Mutating a minibinder against a DUF2087 protein

The target is a DUF2087 domain-containing protein from Actinomycetes.

Target sequence: MSAKLTAAAAALQALSSPTRLAILAAVADLNRQRKPVVLGELGFDMRTLTKEMGRLTEAGLLTRSRGQLIADLTPLSALAEAVVEATALARAIPPASPLRRFLVHGRIETLPKKPADLEALAAALCTLLPNDRTLTEAEVNDCLAQAGDDVAGLRRLLVDLHFVRRNGSAEYRVIEAPIDVTP

Starting binder sequence: MSRRMILYELESLLMFVEQYEAKTPKQQDELKEARDLLRKAISYLNKYGEAPGYDEIMDYAFDVLKKVKQ

Backbone model:
């Protein structure tokens, strides 16, 4: 598990307390309004604040800057990014690619409706398959399971769009180069 | 409780002590003492890895703050 995922897990654990979540929210709201954080005015018991602020600070969710208490939600954004980038499909699609809009947590939940989007997504899916040998259906399914739950639908998409050739009932082969047919 | 957690709790309580204003000269003396004890404990913890009297210092500082908050 990467250091980024470990740090993100710590941040999530820190927020698994209703009290710590409420404290962080109150600080963040005051920060948004550009108002000073006065600890005695947050509405929490002082012993509770002292203990829970320490835990939030250790998790990187609170910082102190020149007497100001600042909520830092960056660890949560970093978690979301790290989880997505750990998926095989997200690694095949550049971060700035418009295709990223079809991913939910690095996976395809529904296929795009437009043919151009389908073709581009199928090309990315195809990169998950070994292209130097014949594959069984089980091998194709295992690769595609990394990208979505409807494995059979994804497999059919690749065959229908001519990224993969199916021979008989059990042999699949990535087509070496998609046919470049002029308009 | 880990060294790191002790440090964060001492620093958090110090923030409380530093935010309150004394209403009387007695309270000012008590806030100053609480501040000095917390800073000494933090310094000792950073230098030697332990915080002798941690519970007593925390309890004293909380008692001072309760009086000032009223």
């Amino acid at each position: 598990m990467s250091a980024k995922l470990t740090a993100a897990a710590a941040a999530l654990q820190a927020l698994s307390s209703p009290t710590r979540l409420a404290i962080l929210a109150a600080v963040a709201d005051l920060n948004r309004q550009r108002k000073p954080v006065v600890l005695g005015e947050l509405g929490f018991d002082m012993r509770t604040l002292t203990k829970e602020m320490g835990r939030l600070t250790e998790a990187g969710l609170l910082t102190r800057s020149r007497g100001q208490l600042i909520a830092d939600l960056t660890p949560l954004s970093a978690l979301a990014e790290a989880v997505v980038e750990a998926t095989a499909l997200a690694r095949a699609i550049p971060p700035a690619s418009p295709l990223r809009r079809f991913l939910v947590h690095g996976r395809i939940e529904t296929l795009p409706k437009k043919p151009a989007d389908l073709e581009a997504l199928a090309a990315a899916l195809c990169t998950l398959l070994p292209n130097d040998r014949t594959l069984t259906e089980a091998e194709v399914n295992d690769c595609l399971a990394q990208a979505g739950d409807d494995v059979a639908g994804l497999r059919r998409l690749l065959v229908d769009l001519h990224f993969v050739r199916r021979n008989g009932s059990a042999e699949y082969r990535v087509i070496e180069a998609p046919i470049d047919v002029t308009p | 409780m880990s060294r790191r957690m002790i440090l964060y709790e001492l620093e958090s309580l110090l923030m409380f002590v530093e935010q309150y204003e004394a209403k009387t000269p007695k309270q000012q003396d008590e806030l100053k003492e609480a501040r000095d004890l917390l800073r000494k404990a933090i310094s000792y913890l950073n230098k030697y890895g332990e915080a002798p009297g941690y519970d007593e210092i925390m309890d004293y500082a909380f008692d001072v703050l309760k009086k000032v908050k009223q």

All structures and binding outcomes here are computed predictions, not laboratory measurements.

Is changing the binder's glutamate 9 to glutamine and serine 12 to asparagine an upgrade?

Result: No, a predicted downgrade. In the parent sequence, meaning the best design so far, both sit in the first helix, with Glu9 against target Lys51 and Ser12 against target Thr50 and Met53. The variant has no reliable bound structure, so its contacts cannot explain the decline.

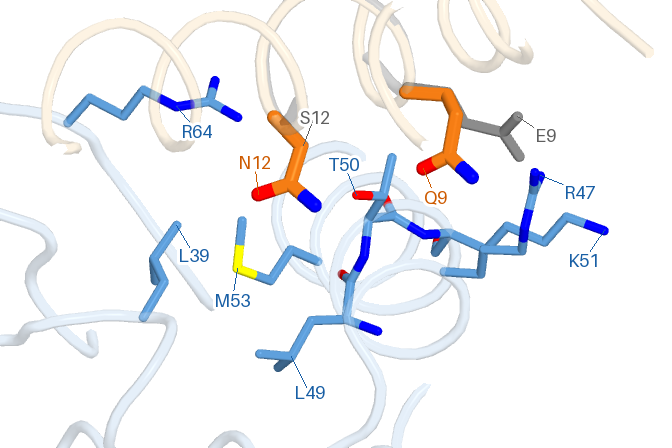
Glutamate 9 to glutamine and serine 12 to asparagine, overlaid on the parent pose near target Thr50, Lys51 and Met53, with old side chains gray, new ones orange and target residues blue. Throughout, dashed lines are the polar contacts of just the one model drawn; the text counts only contacts that most of the models share.

What do methionine 15 to glutamate and tyrosine 20 to phenylalanine mean for target engagement?

Result: Engagement is predicted to weaken. Binder Met15 lies against target Arg64 and Leu69, while Tyr20, in a binder loop, only grazes target Gly40 and Met46. A charge beside the leucine may be costly, but the variant's placement is uncertain.

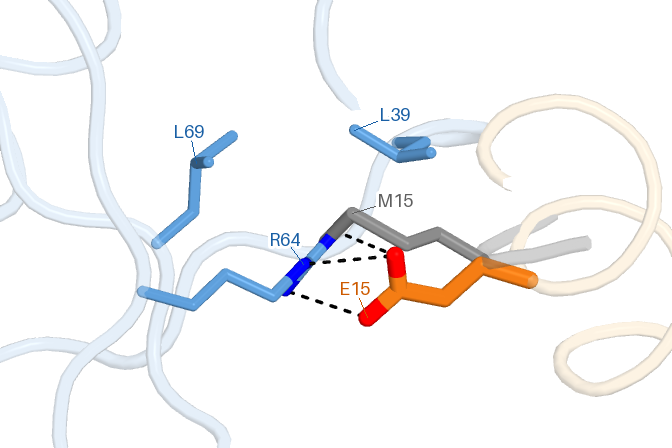
Methionine 15 to glutamate, with target Leu39, Arg64 and Leu69.

Are glutamate 9 to arginine and methionine 15 to tyrosine good or bad news for binding?

Result: Bad news, the prediction says. Arginine could repel target Lys51, and a rigid ring may not fit where methionine does. Without a dependable pose, both explanations are guesses.

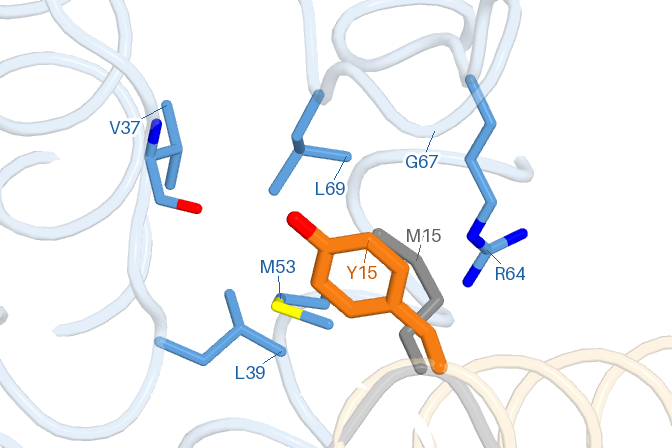
Methionine 15 to tyrosine, overlaid on the parent pose near target Leu39, Arg64 and Leu69.

Would skipping methionine 15 to arginine with lysine 66 to leucine mean missing a better binder?

Result: No, predicted binding declines. The variant cannot be placed with confidence. Lys66, in the binder's third helix, has no consistent target contact to lose, so suspicion falls on putting a positive charge near target Arg64.

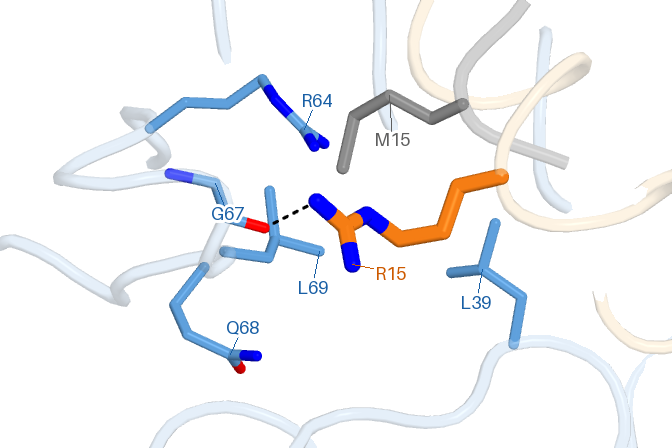
Methionine 15 to arginine, with target Leu39, Arg64 and Leu69.

Would leucine 13 to phenylalanine and leucine 65 to tyrosine help or hurt the interaction?

Result: Neither, really, in the prediction. Binder Leu13 only brushes target Thr50, whereas Phe13 rests against both Thr50 and Met46. Binder position 65 meets target Met46 either way. Elsewhere, binder Met5 gains target Glu58 and binder Phe62 loses Thr50, so the changes may cancel.

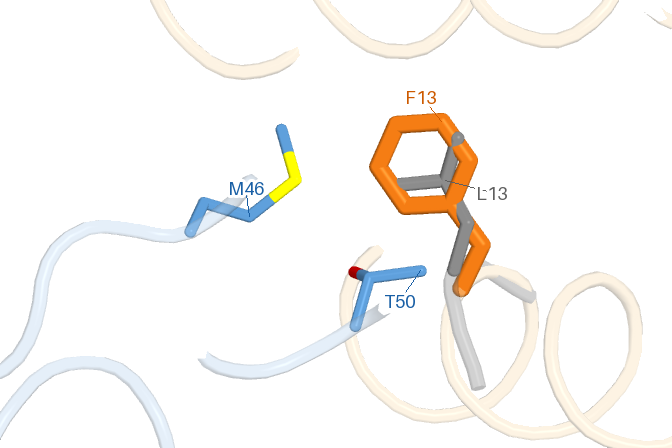
Leucine 13 to phenylalanine, with target Met46 and Thr50.

Is glutamate 9 to aspartate with aspartate 59 to serine an upgrade?

Result: No, more of a predicted sidegrade. Binder Asp9 forms a salt bridge with target Lys51, while Ser59, in the binder's third helix, gives up the bridge to target Arg47. One may offset the other. The starting design remains the parent sequence.

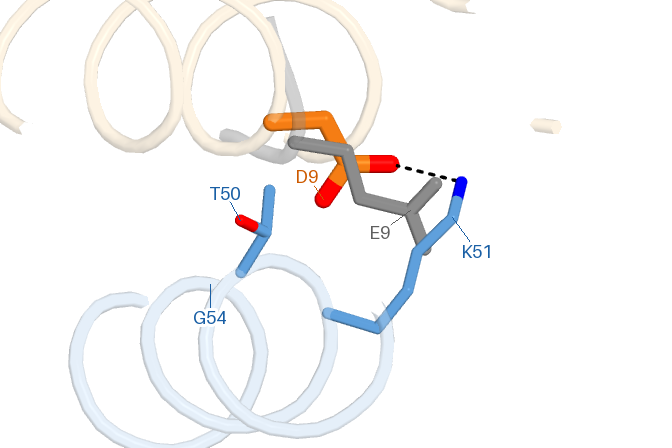
Glutamate 9 to aspartate, with target Thr50, Lys51 and Gly54.

How does target engagement respond to glutamate 9 to glutamine and phenylalanine 16 to leucine?

Result: Much stronger engagement is predicted, and this variant becomes the parent sequence. Binder Gln9 still touches target Lys51. Binder Leu16 keeps target Leu39 and Met46 but no longer reaches Leu49. Along the same helix, Met5 gains target Gly54 and Glu58, Met15 gains target Leu39, and Arg4 loses target Glu58. The smaller leucine may let the helix settle more snugly, though neither mutation is tested alone.

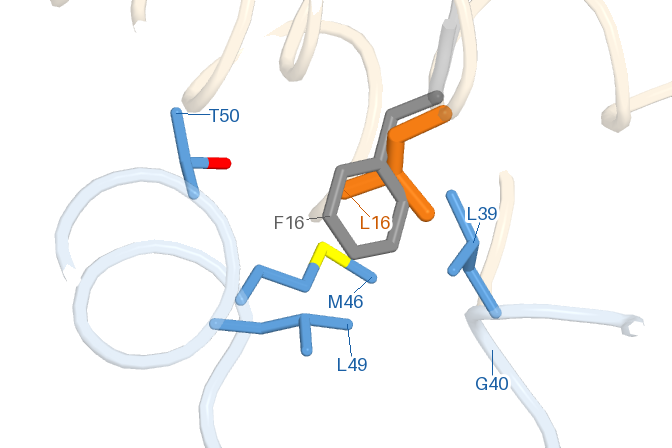
Phenylalanine 16 to leucine, with target Leu39, Met46 and Leu49.

Are serine 12 to asparagine and methionine 15 to isoleucine good or bad news?

Result: Bad news for predicted binding. Binder Ser12 touches target Thr50 and Met53 and hydrogen-bonds to Arg64, but Asn12 keeps only Met53. Binder Ile15 retains methionine's partners, while binder Tyr20 and Lys69 both lose target Met46, suggesting a shift in how the binder sits.

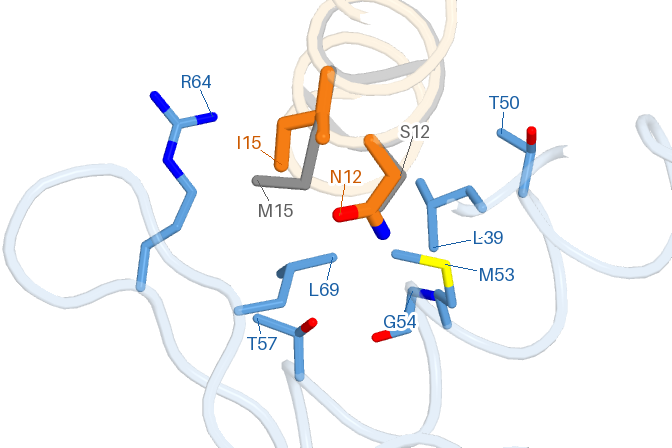
Serine 12 to asparagine and methionine 15 to isoleucine, with target Leu39, Thr50, Met53 and Arg64.

Would dropping methionine 5 to glutamine with glutamine 19 to glutamate mean missing a better binder?

Result: No, it is expected to bind about the same. Binder Gln5 trades packing against target Gly54 and Arg55 for a hydrogen bond to Glu58. Binder Glu19 hydrogen-bonds to the target backbone at Leu39 and Gly40 instead of Val37 and Leu39, a plausible switch for a side chain that accepts hydrogen bonds but no longer donates them.

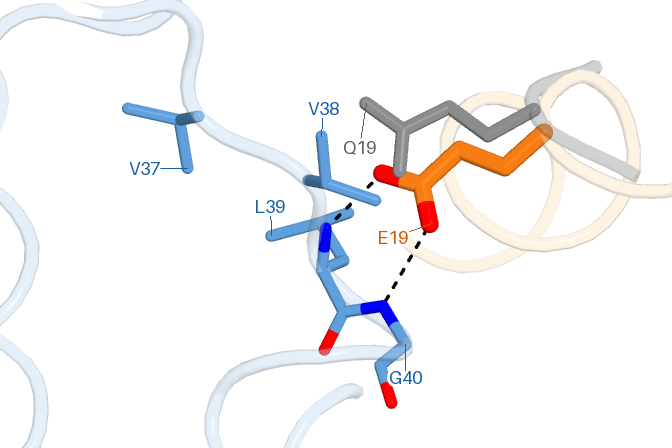
Glutamine 19 to glutamate, with target Val37, Val38, Leu39 and Gly40.

Would methionine 15 to tryptophan and aspartate 59 to glutamine help or hurt?

Result: They are predicted to hurt badly. No trustworthy pose emerges. Tryptophan may be too bulky for the space among target Leu39, Arg64 and Leu69, and neutral glutamine cannot keep the salt bridge to target Arg47. Either could be responsible.

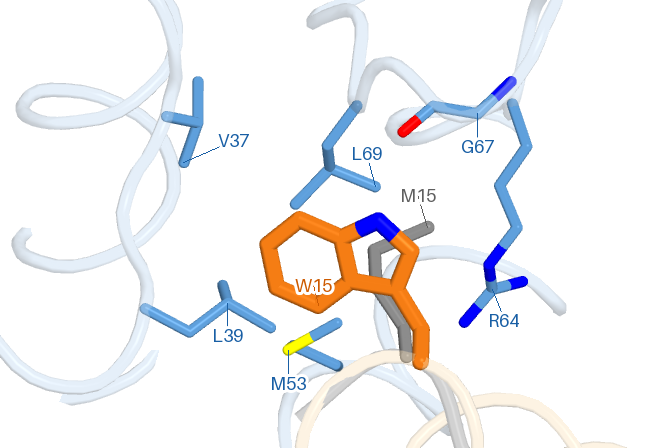
Methionine 15 to tryptophan, overlaid on the parent pose near target Leu39, Arg64 and Leu69.

Is tyrosine 8 to leucine with serine 12 to asparagine an upgrade?

Result: Yes, a predicted upgrade, and both mutations join the parent sequence. Binder Leu8 covers target Gly54, Thr57 and Glu58, as tyrosine does. Binder Asn12 keeps serine's contacts and adds a hydrogen bond to the backbone of target Thr50. That bond may contribute, but Asn12 also appears in two poorer variants, so any benefit seems to depend on its neighbours. Leucine, one helical turn away, may give it room.

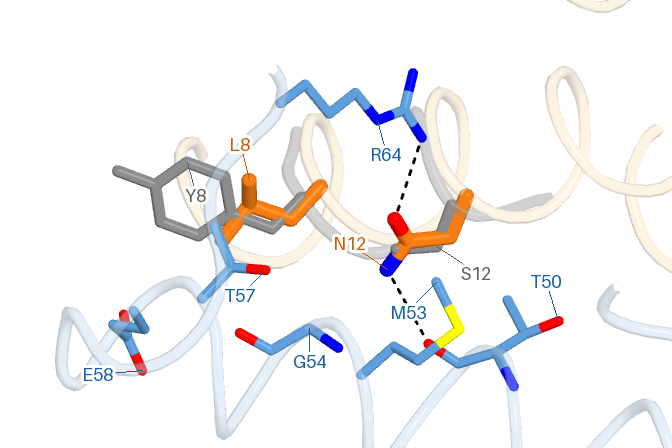
Tyrosine 8 to leucine and serine 12 to asparagine, with target Thr50, Gly54, Thr57 and Arg64.

What do methionine 15 to isoleucine and glutamine 27 to tyrosine do to engagement?

Result: Essentially no change is expected. Binder Ile15 holds target Leu39 and Arg64 but loses Leu69, and binder Glu11 loses its backbone hydrogen bond to Arg64. The remaining hydrophobic packing apparently suffices. Position 27, in the binder's second helix, makes no lasting target contact either way.

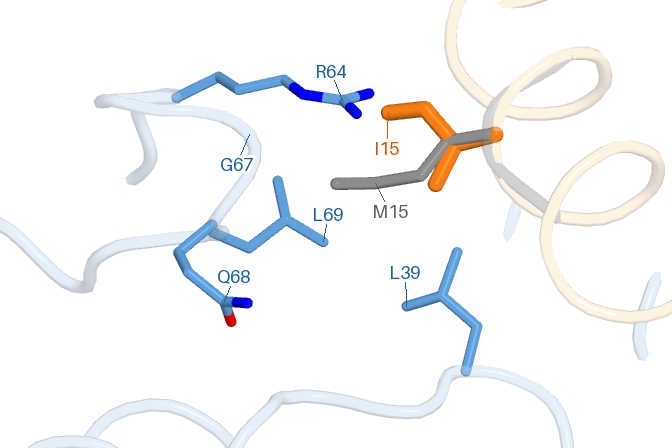
Methionine 15 to isoleucine, with target Leu39, Arg64 and Leu69.

Are methionine 5 to glutamine and methionine 15 to glutamate good or bad news?

Result: Very bad news for predicted binding. Binder Glu15 gains a salt bridge to target Arg64, and binder Gln5 hydrogen-bonds to target Glu58 and the Gly54 backbone. However, position 15 loses target Leu69, and the backbone hydrogen bonds linking binder Glu11 to target Arg64 and binder Gln19 to target Val37 disappear. Gln5 is tolerated in an earlier pairing, making Glu15 the likelier cause. A salt bridge may not repay the cost of stripping water from a charge beside target Leu39.

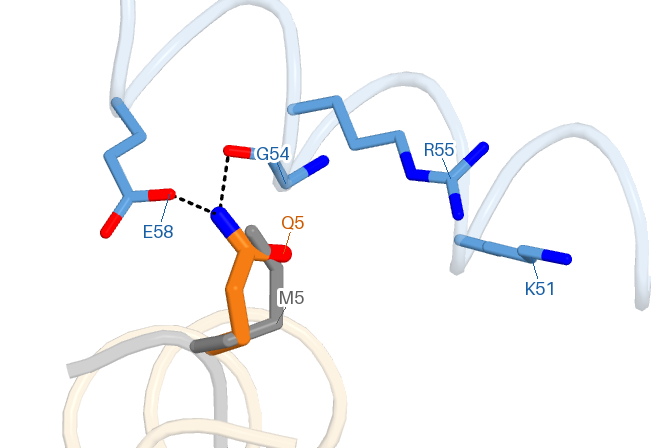
Methionine 5 to glutamine, with target Gly54, Arg55 and Glu58.

Would leaving out leucine 13 to isoleucine with aspartate 59 to threonine mean missing a better binder?

Result: No, predicted binding falls sharply. Binder position 13 still just skims target Thr50, but binder Thr59 replaces the salt bridge to target Arg47 with a glancing contact, and binder Gln9 loses target Lys51. The missing bridge is a plausible cause, since the tolerated Ser59 comes with a new bridge elsewhere. Both new side chains also branch near the backbone, which helices tend to dislike.

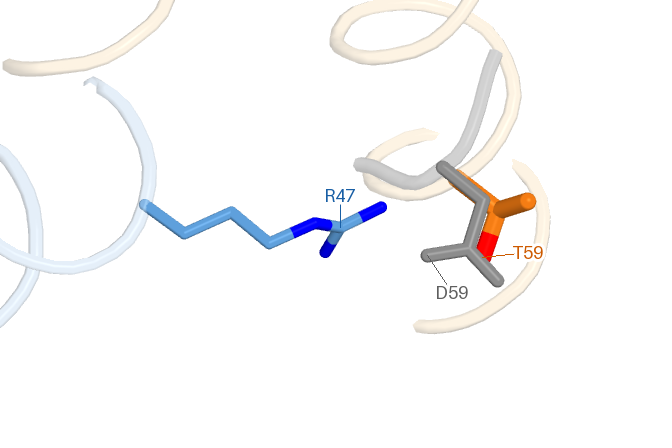
Aspartate 59 to threonine, with target Arg47.

Would methionine 15 to isoleucine and glutamine 19 to glutamate help or hurt?

Result: Neither, as modelled. Binder Ile15 again keeps target Leu39 and Arg64 while losing Leu69, and binder Glu19 again swaps the backbone of target Val37 for Gly40. Both look like workable substitutes, and the parent sequence stays.

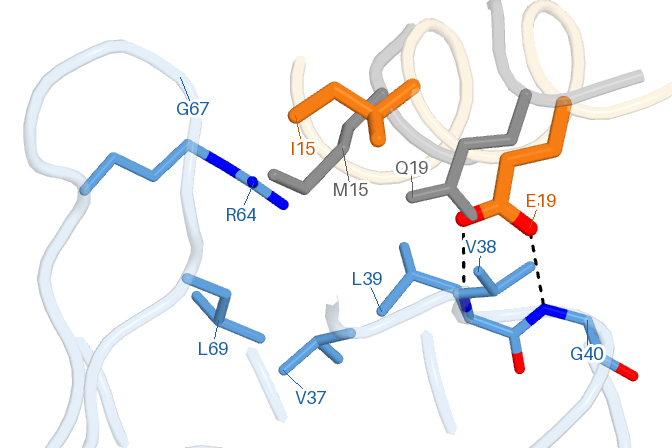
Methionine 15 to isoleucine and glutamine 19 to glutamate, with target Val37, Leu39, Gly40 and Arg64.

The best design combines tyrosine 8 to leucine, glutamate 9 to glutamine, serine 12 to asparagine and phenylalanine 16 to leucine. It has a confidently modelled interface and is predicted to bind far better than the start.

Final binder sequence: MSRRMILLQLENLLMLVEQYEAKTPKQQDELKEARDLLRKAISYLNKYGEAPGYDEIMDYAFDVLKKVKQ

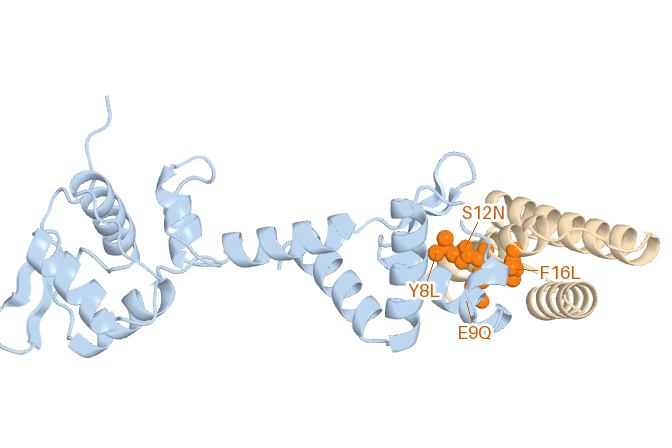
The final complex, with the target pale blue, the binder pale orange and the mutated side chains as orange spheres.

The predictions favor medium-sized hydrophobic side chains along the binder's first helix: Leu8 over target Gly54 and Thr57, Leu16 against target Leu39 and Met46, and Met15 beside target Leu39 and Arg64, where isoleucine also serves in the final design. Among these they favor neutral polar groups, with Gln9 at target Lys51 and Asn12 bonding to target Thr50 and Arg64, although the gains come only from paired mutations. Binder position 19 can engage the target loop's backbone as glutamine or glutamate.

On the binder's third helix, the favored arrangement keeps Asp59 paired with target Arg47, and Phe62 and Leu65 against target Met46. The predictions argue against giving up that salt bridge without compensation, and against charged or aromatic side chains at binder position 15, since every variant carrying one fares worse.